Mutating a minibinder against bacterial holo-[acyl-carrier-protein] synthase

The target is bacterial holo-[acyl-carrier-protein] synthase: MLTENNLFIGTDIVEIERIKHSIHNYGVKFLEKIFTPIEIKYCYDKKNCYLHFAGRFAAKESIKKAIFSSKIINQIDFRSIEIVNDSHGVPVVRVNETLKIKNSQLSISHEKKYAVAFALLTI

The starting binder: GKQTLEFEAKQLGAIQSIKIVAKKRGKKYKIKVKLTVLKGGKVIATEYFDYEIDADKDDVNFKFDDSDDDDKDDFKSSLDKIVDALDKDQ

Here is the predicted structure of the unmutated complex.
């Protein structure tokens, strides 16, 4: 049997101001439902932390959508997907090993009012 | 081989148009992605992403969840659900 290279994709767009408003209104309670401690520290160390929180939110949504397209699972906690930057500043996806993800590619971009992310996974 | 695929997703009253070109180069695929965000008939963002993956098989098959689900939950996004839950805790 010839096995195809299955590529699972996801994308998401989020308003940066929506993320900022949520952080202002709910503080750490909002942050801890979505972000890991590593992600929170990283974003707060940045000059425009809201831009970075928004980017990571869009990234996590993109990864979730890509995983859901595989039909392996239909529900994932946001904090089980962790976005960390390598030594070159490139965002890298870390997920639970039980998801059997072989390769993940993630891109995060910011346009004026929006954070946009695109994810491509192999499983 | 060369494959070109196009997808659409709707979110925040906008249409995200995704065009993917995958070209096999030896044992790798070069993948170019164009993401165009359209709102109110205007392009408000255009993003380009390039990826390279190992191609240990002859073909690639792209899977995109959102088109099959066509869910109006775009307004009741994950962010909306999180905020709603936090409001109940107050």
């Amino acid at each position: 049997m010839l096995t195809e290279n299955n590529l699972f994709i996801g994308t998401d767009i989020v308003e940066i101001e929506r993320i900022k408003h949520s952080i202002h209104n709910y503080g750490v309670k909002f942050l801890e439902k979505i972000f890991t401690p590593i992600e929170i520290k990283y974003c707060y160390d940045k000059k425009n932390c809201y831009l970075h929180f928004a980017g990571r939110f869009a990234a996590k949504e993109s990864i979730k959508k890509a995983i859901f397209s595989s039909k392996i699972i239909n529900q994932i906690d946001f904090r089980s997907i962790e976005i960390v930057n390598d030594s070159h500043g490139v965002p890298v996806v870390r997920v639970n090993e039980t998801l059997k993800i072989k390769n993940s590619q993630l891109s995060i971009s910011h346009e004026k009012k929006y954070a946009v992310a695109f994810a491509l996974l192999t499983i | 081989g060369k494959q070109t695929l196009e997808f659409e997703a709707k979110q925040l009253g906008a249409i995200q148009s995704i065009k993917i070109v995958a070209k096999k180069r030896g044992k790798k695929y070069k993948i170019k992605v164009k993401l165009t965000v359209l709102k109110g008939g205007k392009v408000i963002a255009t993003e380009y992403f390039d990826y390279e993956i190992d191609a240990d098989k002859d073909d690639v098959n792209f899977k995109f969840d959102d088109s099959d689900d066509d869910d109006k939950d775009d307004f009741k996004s994950s962010l909306d659900k999180i905020v709603d839950a936090l409001d109940k805790d107050q």

All structures and binding outcomes here are computational predictions, and none comes from an assay.

Problem. Suppose K57→A and D58→L were introduced into a binder loop. What would happen to binding?

Solution. Probably little change. Binder K57 lies against target T3, E4 and N5, whereas A57 makes no lasting contact. L58, however, rests on target T3 and N5, where the aspartate only grazed N5. The new packing may offset the loss. The starting binder remains the best design so far.

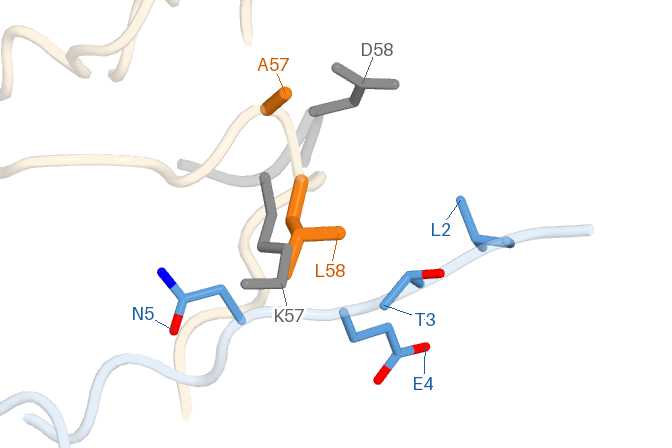
K57→A and D58→L near target L2, T3, E4 and N5, with old side chains gray, new ones orange and target residues blue. These views use one predicted model apiece and draw its polar contacts as dashes; only those that persist from model to model count as bonds in the text.

Problem. Estimate whether D65→F, in a loop, and D87→G, in the helix, improve, impair or maintain binding.

Solution. They likely maintain it. F65 trades a salt bridge with target K71 for packing on target K65 and F68, while G87 gives up a hydrogen bond to target Y26. Either the trade is even or these polar contacts contribute little. Neither mutation is kept.

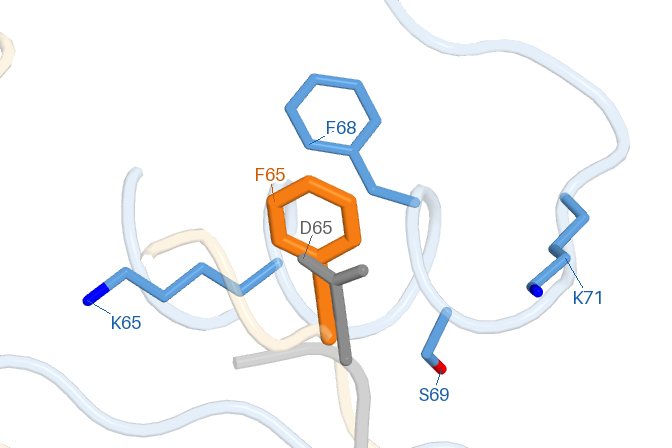
D65→F near target K65, F68, S69 and K71.

Problem. Could I20→L, in the second strand, and N61→F, in the fifth, weaken the interaction?

Solution. Yes, they likely weaken it. L20 still touches target I9 and adds F118. F61 keeps the backbone pairing with target N5 and L7, but its ring cannot replace the asparagine's hydrogen bonds to target E4 and N6. That loss is a plausible cause, although L20 may share the blame. The mutant is dropped.

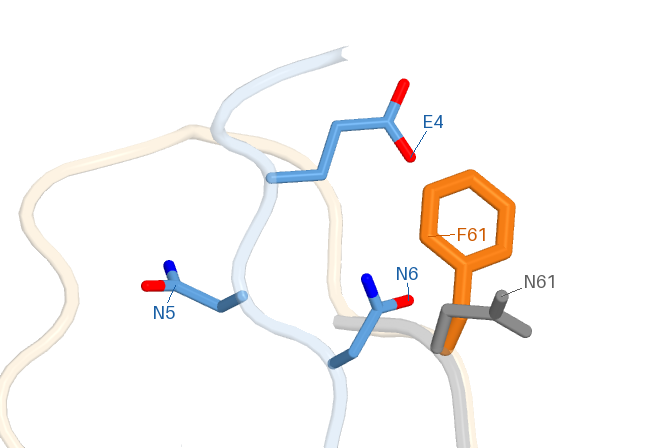
N61→F near target E4, N5 and N6.

Problem. Do L35→Q, in the third strand, and E52→V, in the fourth, cost us anything in binding?

Solution. No, predicted binding improves. Binder L35 hardly reaches target T11 and V116, whereas the amide of Q35 hydrogen-bonds to T11. Position 52 only brushes target Q105 with either side chain. A polar partner for the threonine is the more visible explanation, but the mutations are not tested separately. Both are carried forward in the new best design so far.

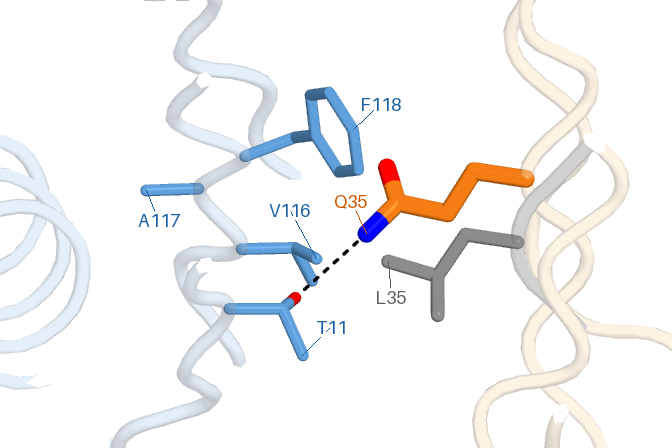
L35→Q near target T11, V116, A117 and F118.

Problem. Do the strand mutations K39→Y and N61→R improve binding, or are they a liability?

Solution. They are a predicted liability. Y39 stays against target Y114 but loses the lysine's hydrogen bond to it. R61 gains a salt bridge with target E4 and loses the hydrogen bonds to E4 and N6. Both replacements of binder N61 remove those bonds and appear in poorer mutants, suggesting that the small amide fits better than a ring or a long charged chain. Neither mutation is kept.

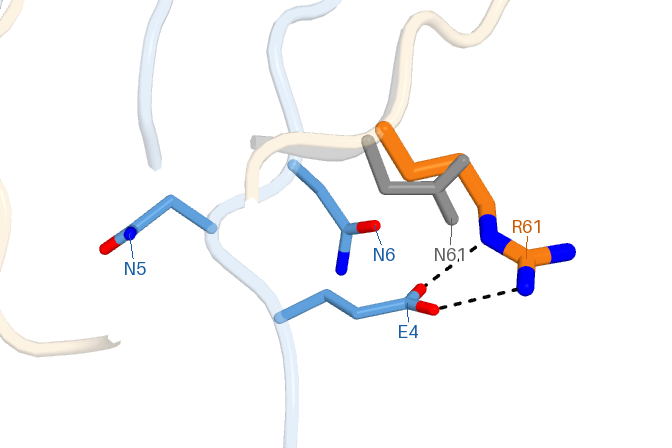
N61→R near target E4, N5 and N6.

Problem. Would Q16→L, in the second strand, and K39→D leave the binder binding any differently from the best design so far?

Solution. No, the prediction is essentially the same. L16 gives up a hydrogen bond to target T11 and packs on T11, I13 and V116. D39 holds on to target Y114 and forms a salt bridge with target K113. Meanwhile, binder Q11 loses its hydrogen bonds to target D12 and I13, which may cancel the gains. The mutant is set aside.

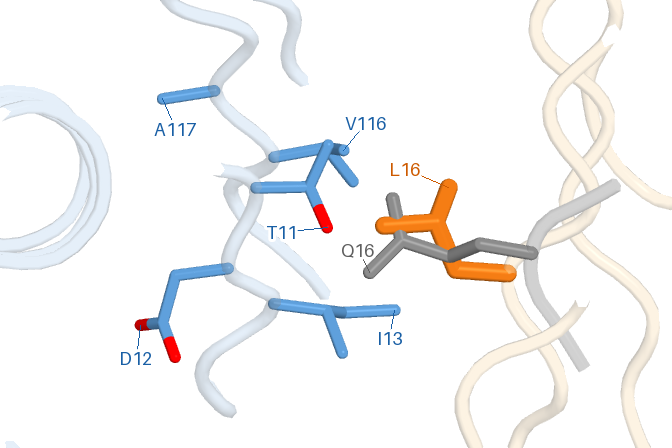
Q16→L near target T11, D12, I13, V116 and A117.

Problem. Suppose K57→Y, in its loop, and V60→N, in the fifth strand, were introduced. What would happen to binding?

Solution. It would probably weaken greatly. The mutant cannot be placed on the target with confidence, so its contacts are unknown. Beforehand, binder K57 runs along target L2 to N5, and V60 sits on target L7. Since the mutant with A57 held up, losing the lysine seems an insufficient reason. A polar asparagine may suit the leucine poorly, or the tyrosine may be too bulky. Both are discarded.

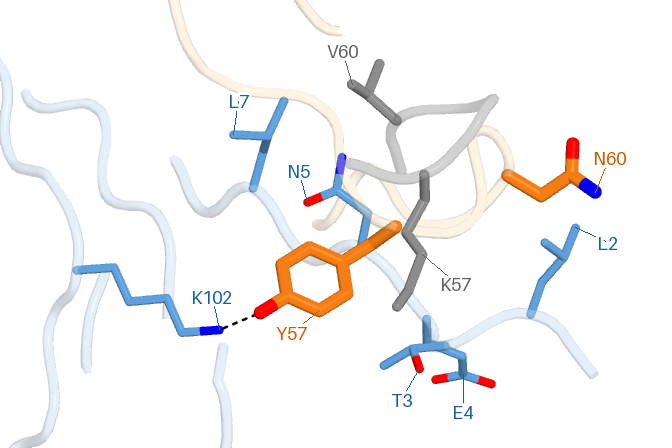
K57→Y and V60→N, with target L2, T3, E4, N5, L7 and K102.

Problem. Estimate whether Q16→Y and the helix mutation L86→F improve, impair or maintain binding.

Solution. They likely impair it severely. Y16 covers target T11, D12 and I13 and hydrogen-bonds to the I13 backbone, while binder Q11 and L12 lose their hold on I13. F86 meets the same target residues as the leucine: Y26, K29, F30 and K33. The tyrosine may displace its neighbors, or the phenylalanine may crowd its site. Neither is kept.

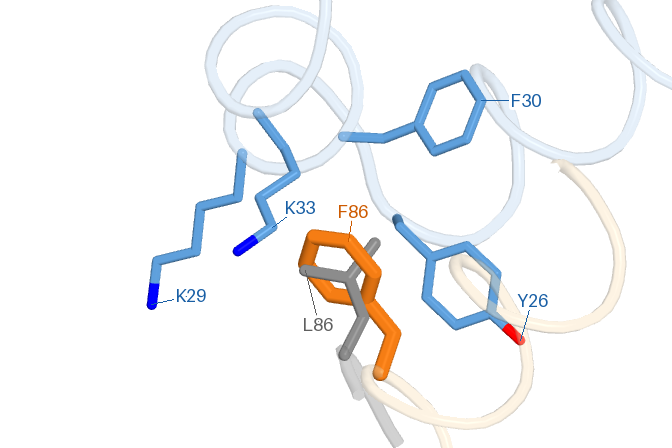
L86→F near target Y26, K29, F30 and K33.

Problem. Could the loop mutations L12→M and D65→E weaken the interaction?

Solution. Yes, they are expected to. Binder L12 packs on target I13 and V14, but M12 leaves them and only skims target R18. E65 forms a salt bridge with target K71, evidently too little to rescue the mutant. Lost hydrophobic packing could contribute, though the cause is not isolated. The mutant is dropped.

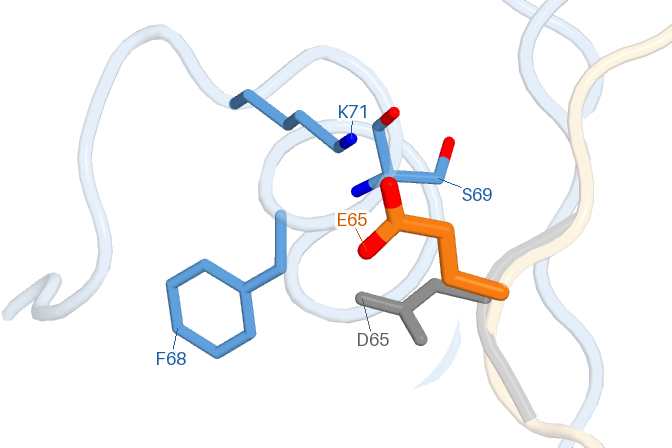
D65→E near target F68, S69 and K71.

Problem. Do L12→P and F49→M, the latter in the fourth strand, cost us anything in binding?

Solution. No, predicted binding holds. M49 takes over the phenylalanine's packing on target S107 and F118, so a flexible hydrophobic chain appears adequate there. P12 makes no stable target contact, which suggests that losing the leucine's packing does not by itself explain the M12 mutant. The best design so far is unchanged.

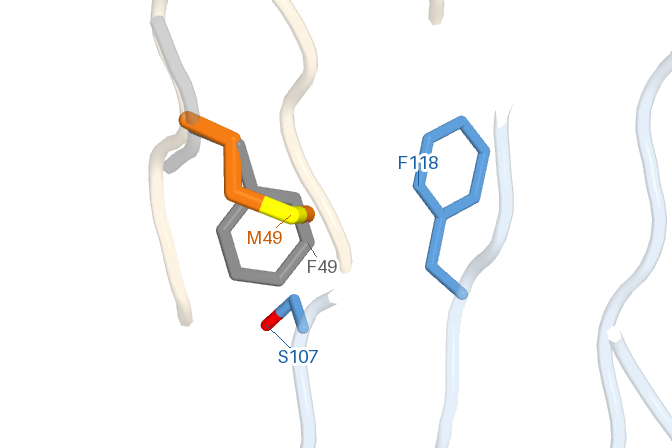
F49→M near target S107 and F118.

Problem. Do S67→N, in a loop, and D89→T, at the helix end, improve binding, or are they a liability?

Solution. They are a liability in the prediction. Neither position touches the target consistently, before or after, so the contacts do not explain the result. Both mutations are left behind.

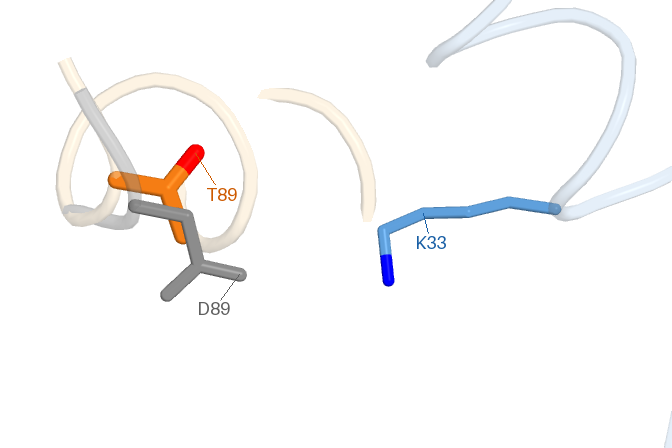
D89→T, with target K33.

Problem. Would F62→L, in the fifth strand, and F64→Q, in the following loop, leave the binder binding any differently?

Solution. Yes, it is predicted to bind much more weakly. Both phenylalanines pack on target I9, and F62 also covers target L7. The smaller L62 reaches only L7, and the polar Q64 merely brushes target S69. Binder Q35 also loses its bond to target T11. Removing both rings from I9 probably undermines an important hydrophobic patch. The phenylalanines stay.

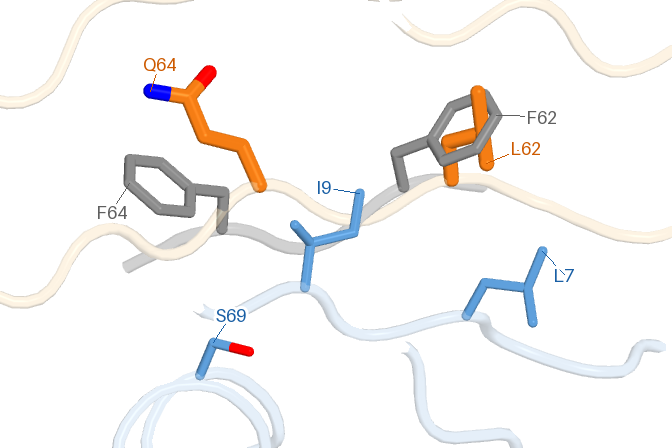
F62→L and F64→Q near target L7, I9 and S69.

Problem. Suppose Q16→F and the helix mutation V83→A were introduced. What would happen to binding?

Solution. It would probably weaken. F16 lies on target T11, D12 and I13 without the glutamine's hydrogen bond, and binder Q11 and L12 again lose packing on I13. The echo of Y16 suggests that a ring is too large here. A83 still touches target Y26, but its smaller surface could also cost something. Neither is kept.

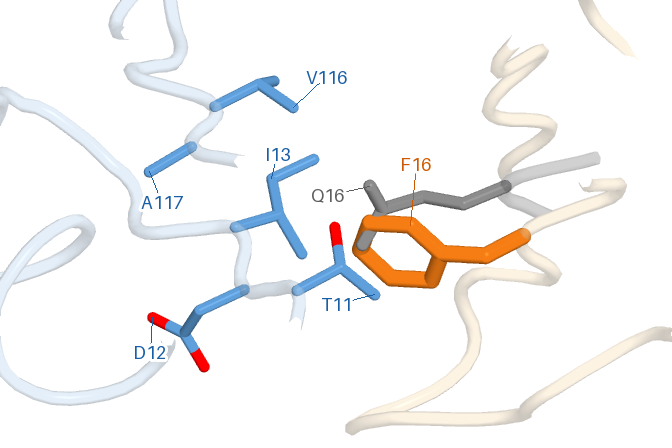
Q16→F near target T11, D12, I13, V116 and A117.

Problem. Estimate whether L86→I and D89→S, both in the helix, improve, impair or maintain binding.

Solution. They likely impair it. I86 keeps the leucine's partners, target Y26, K29, F30 and K33, and position 89 remains clear of the target, so these contacts offer no explanation. Isoleucine's branching near the backbone may suit the helix less well, though both mutants lacking binder D89 also fare worse. The mutant is dropped.

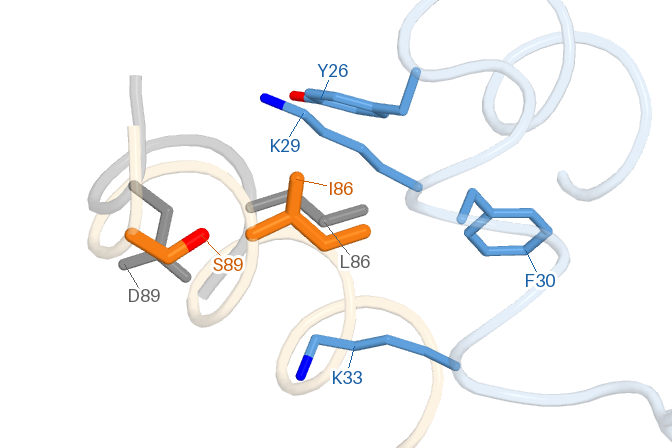
L86→I and D89→S, with target Y26, K29, F30 and K33.

Problem. Could Q16→L, now paired with the helix mutation A85→D, weaken the interaction?

Solution. Unlikely; they should strengthen it. L16 exchanges the hydrogen bond to target T11 for packing across T11, D12 and I13, and this time binder Q11 and L12 keep their contacts. D85 comes just within reach of target K33, an opposite charge that the alanine did not engage. Because L16 with D39 was neutral, the leucine cannot take sole credit. Both mutations join the best design so far.

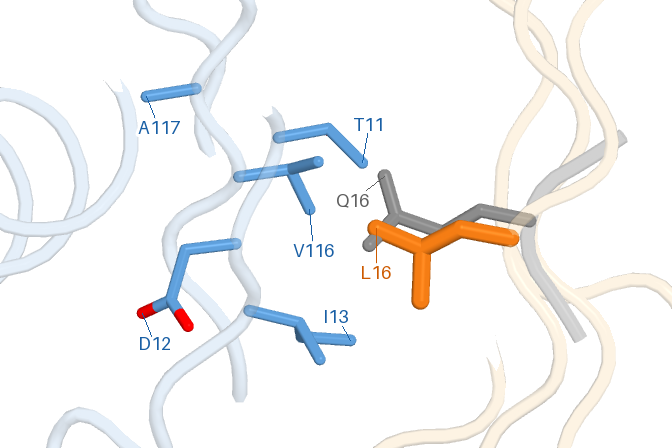
Q16→L near target T11, D12, I13, V116 and A117.

Problem. Do A45→L, in the fourth strand, and S78→A, in the helix, cost us anything in binding?

Solution. No, the mutant gains predicted binding. Position 45 moves from target E111 to V116, a natural partner for leucine. A78 loses the serine's hydrogen bond to target E61 but packs on target F57 as well as F78. The helix seems to resettle: binder L79 leaves target R18, I19 and F57, D73 pairs with target R18, and D74 comes close to the like charges of target D12 and E61. Better hydrophobic matching at either mutated site may explain the gain. Both are kept.

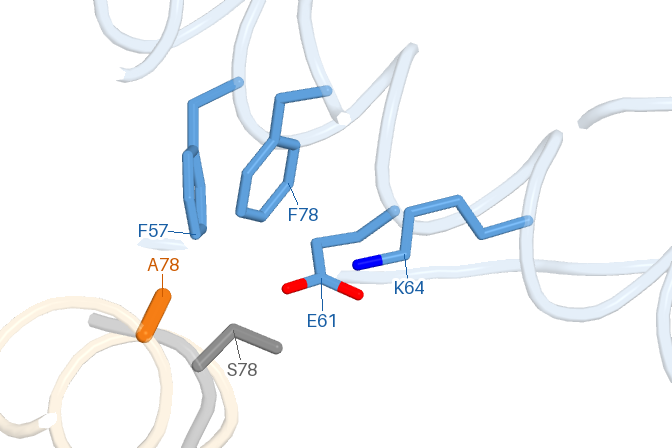
S78→A near target F57, E61, K64 and F78.

This last mutant is the best overall, with a confidently modelled interface and far better predicted binding than the start. It carries Q16→L, L35→Q, A45→L, E52→V, S78→A and A85→D.

Final binder: GKQTLEFEAKQLGAILSIKIVAKKRGKKYKIKVKQTVLKGGKVILTEYFDYVIDADKDDVNFKFDDSDDDDKDDFKSALDKIVDDLDKDQ

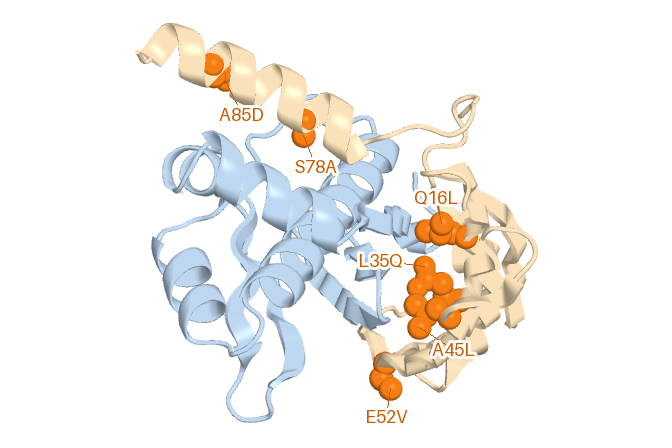
The final complex, with the target pale blue, the binder pale orange and side chains that differ from the start as orange spheres.

The predictions favor a binder that pairs its backbone with target N5 to I9 and covers the target's strands with hydrophobic side chains. Binder V60 and F62 lie on target L7 and I9, while I18, I20, V33, F49 and Y51 meet target F118, with methionine tolerated at 49. Leucines at binder 16 and 45 suit target I13 and V116. Amides belong at binder 35, facing target T11, and 61, facing target E4 and N6. On the helix, the favored design sets F75, A78, L79, I82, V83 and L86 against the target patch that includes Y26, F30, F57 and F78, with aspartates near target R18 and K33.

Since the mutations come in pairs, the cautions are inferences. The predictions argue against rings at binder 16, replacing N61, L86 or D89, combining Y57 with N60, and removing F62 and F64 together. An added salt bridge is no guarantee of better predicted binding.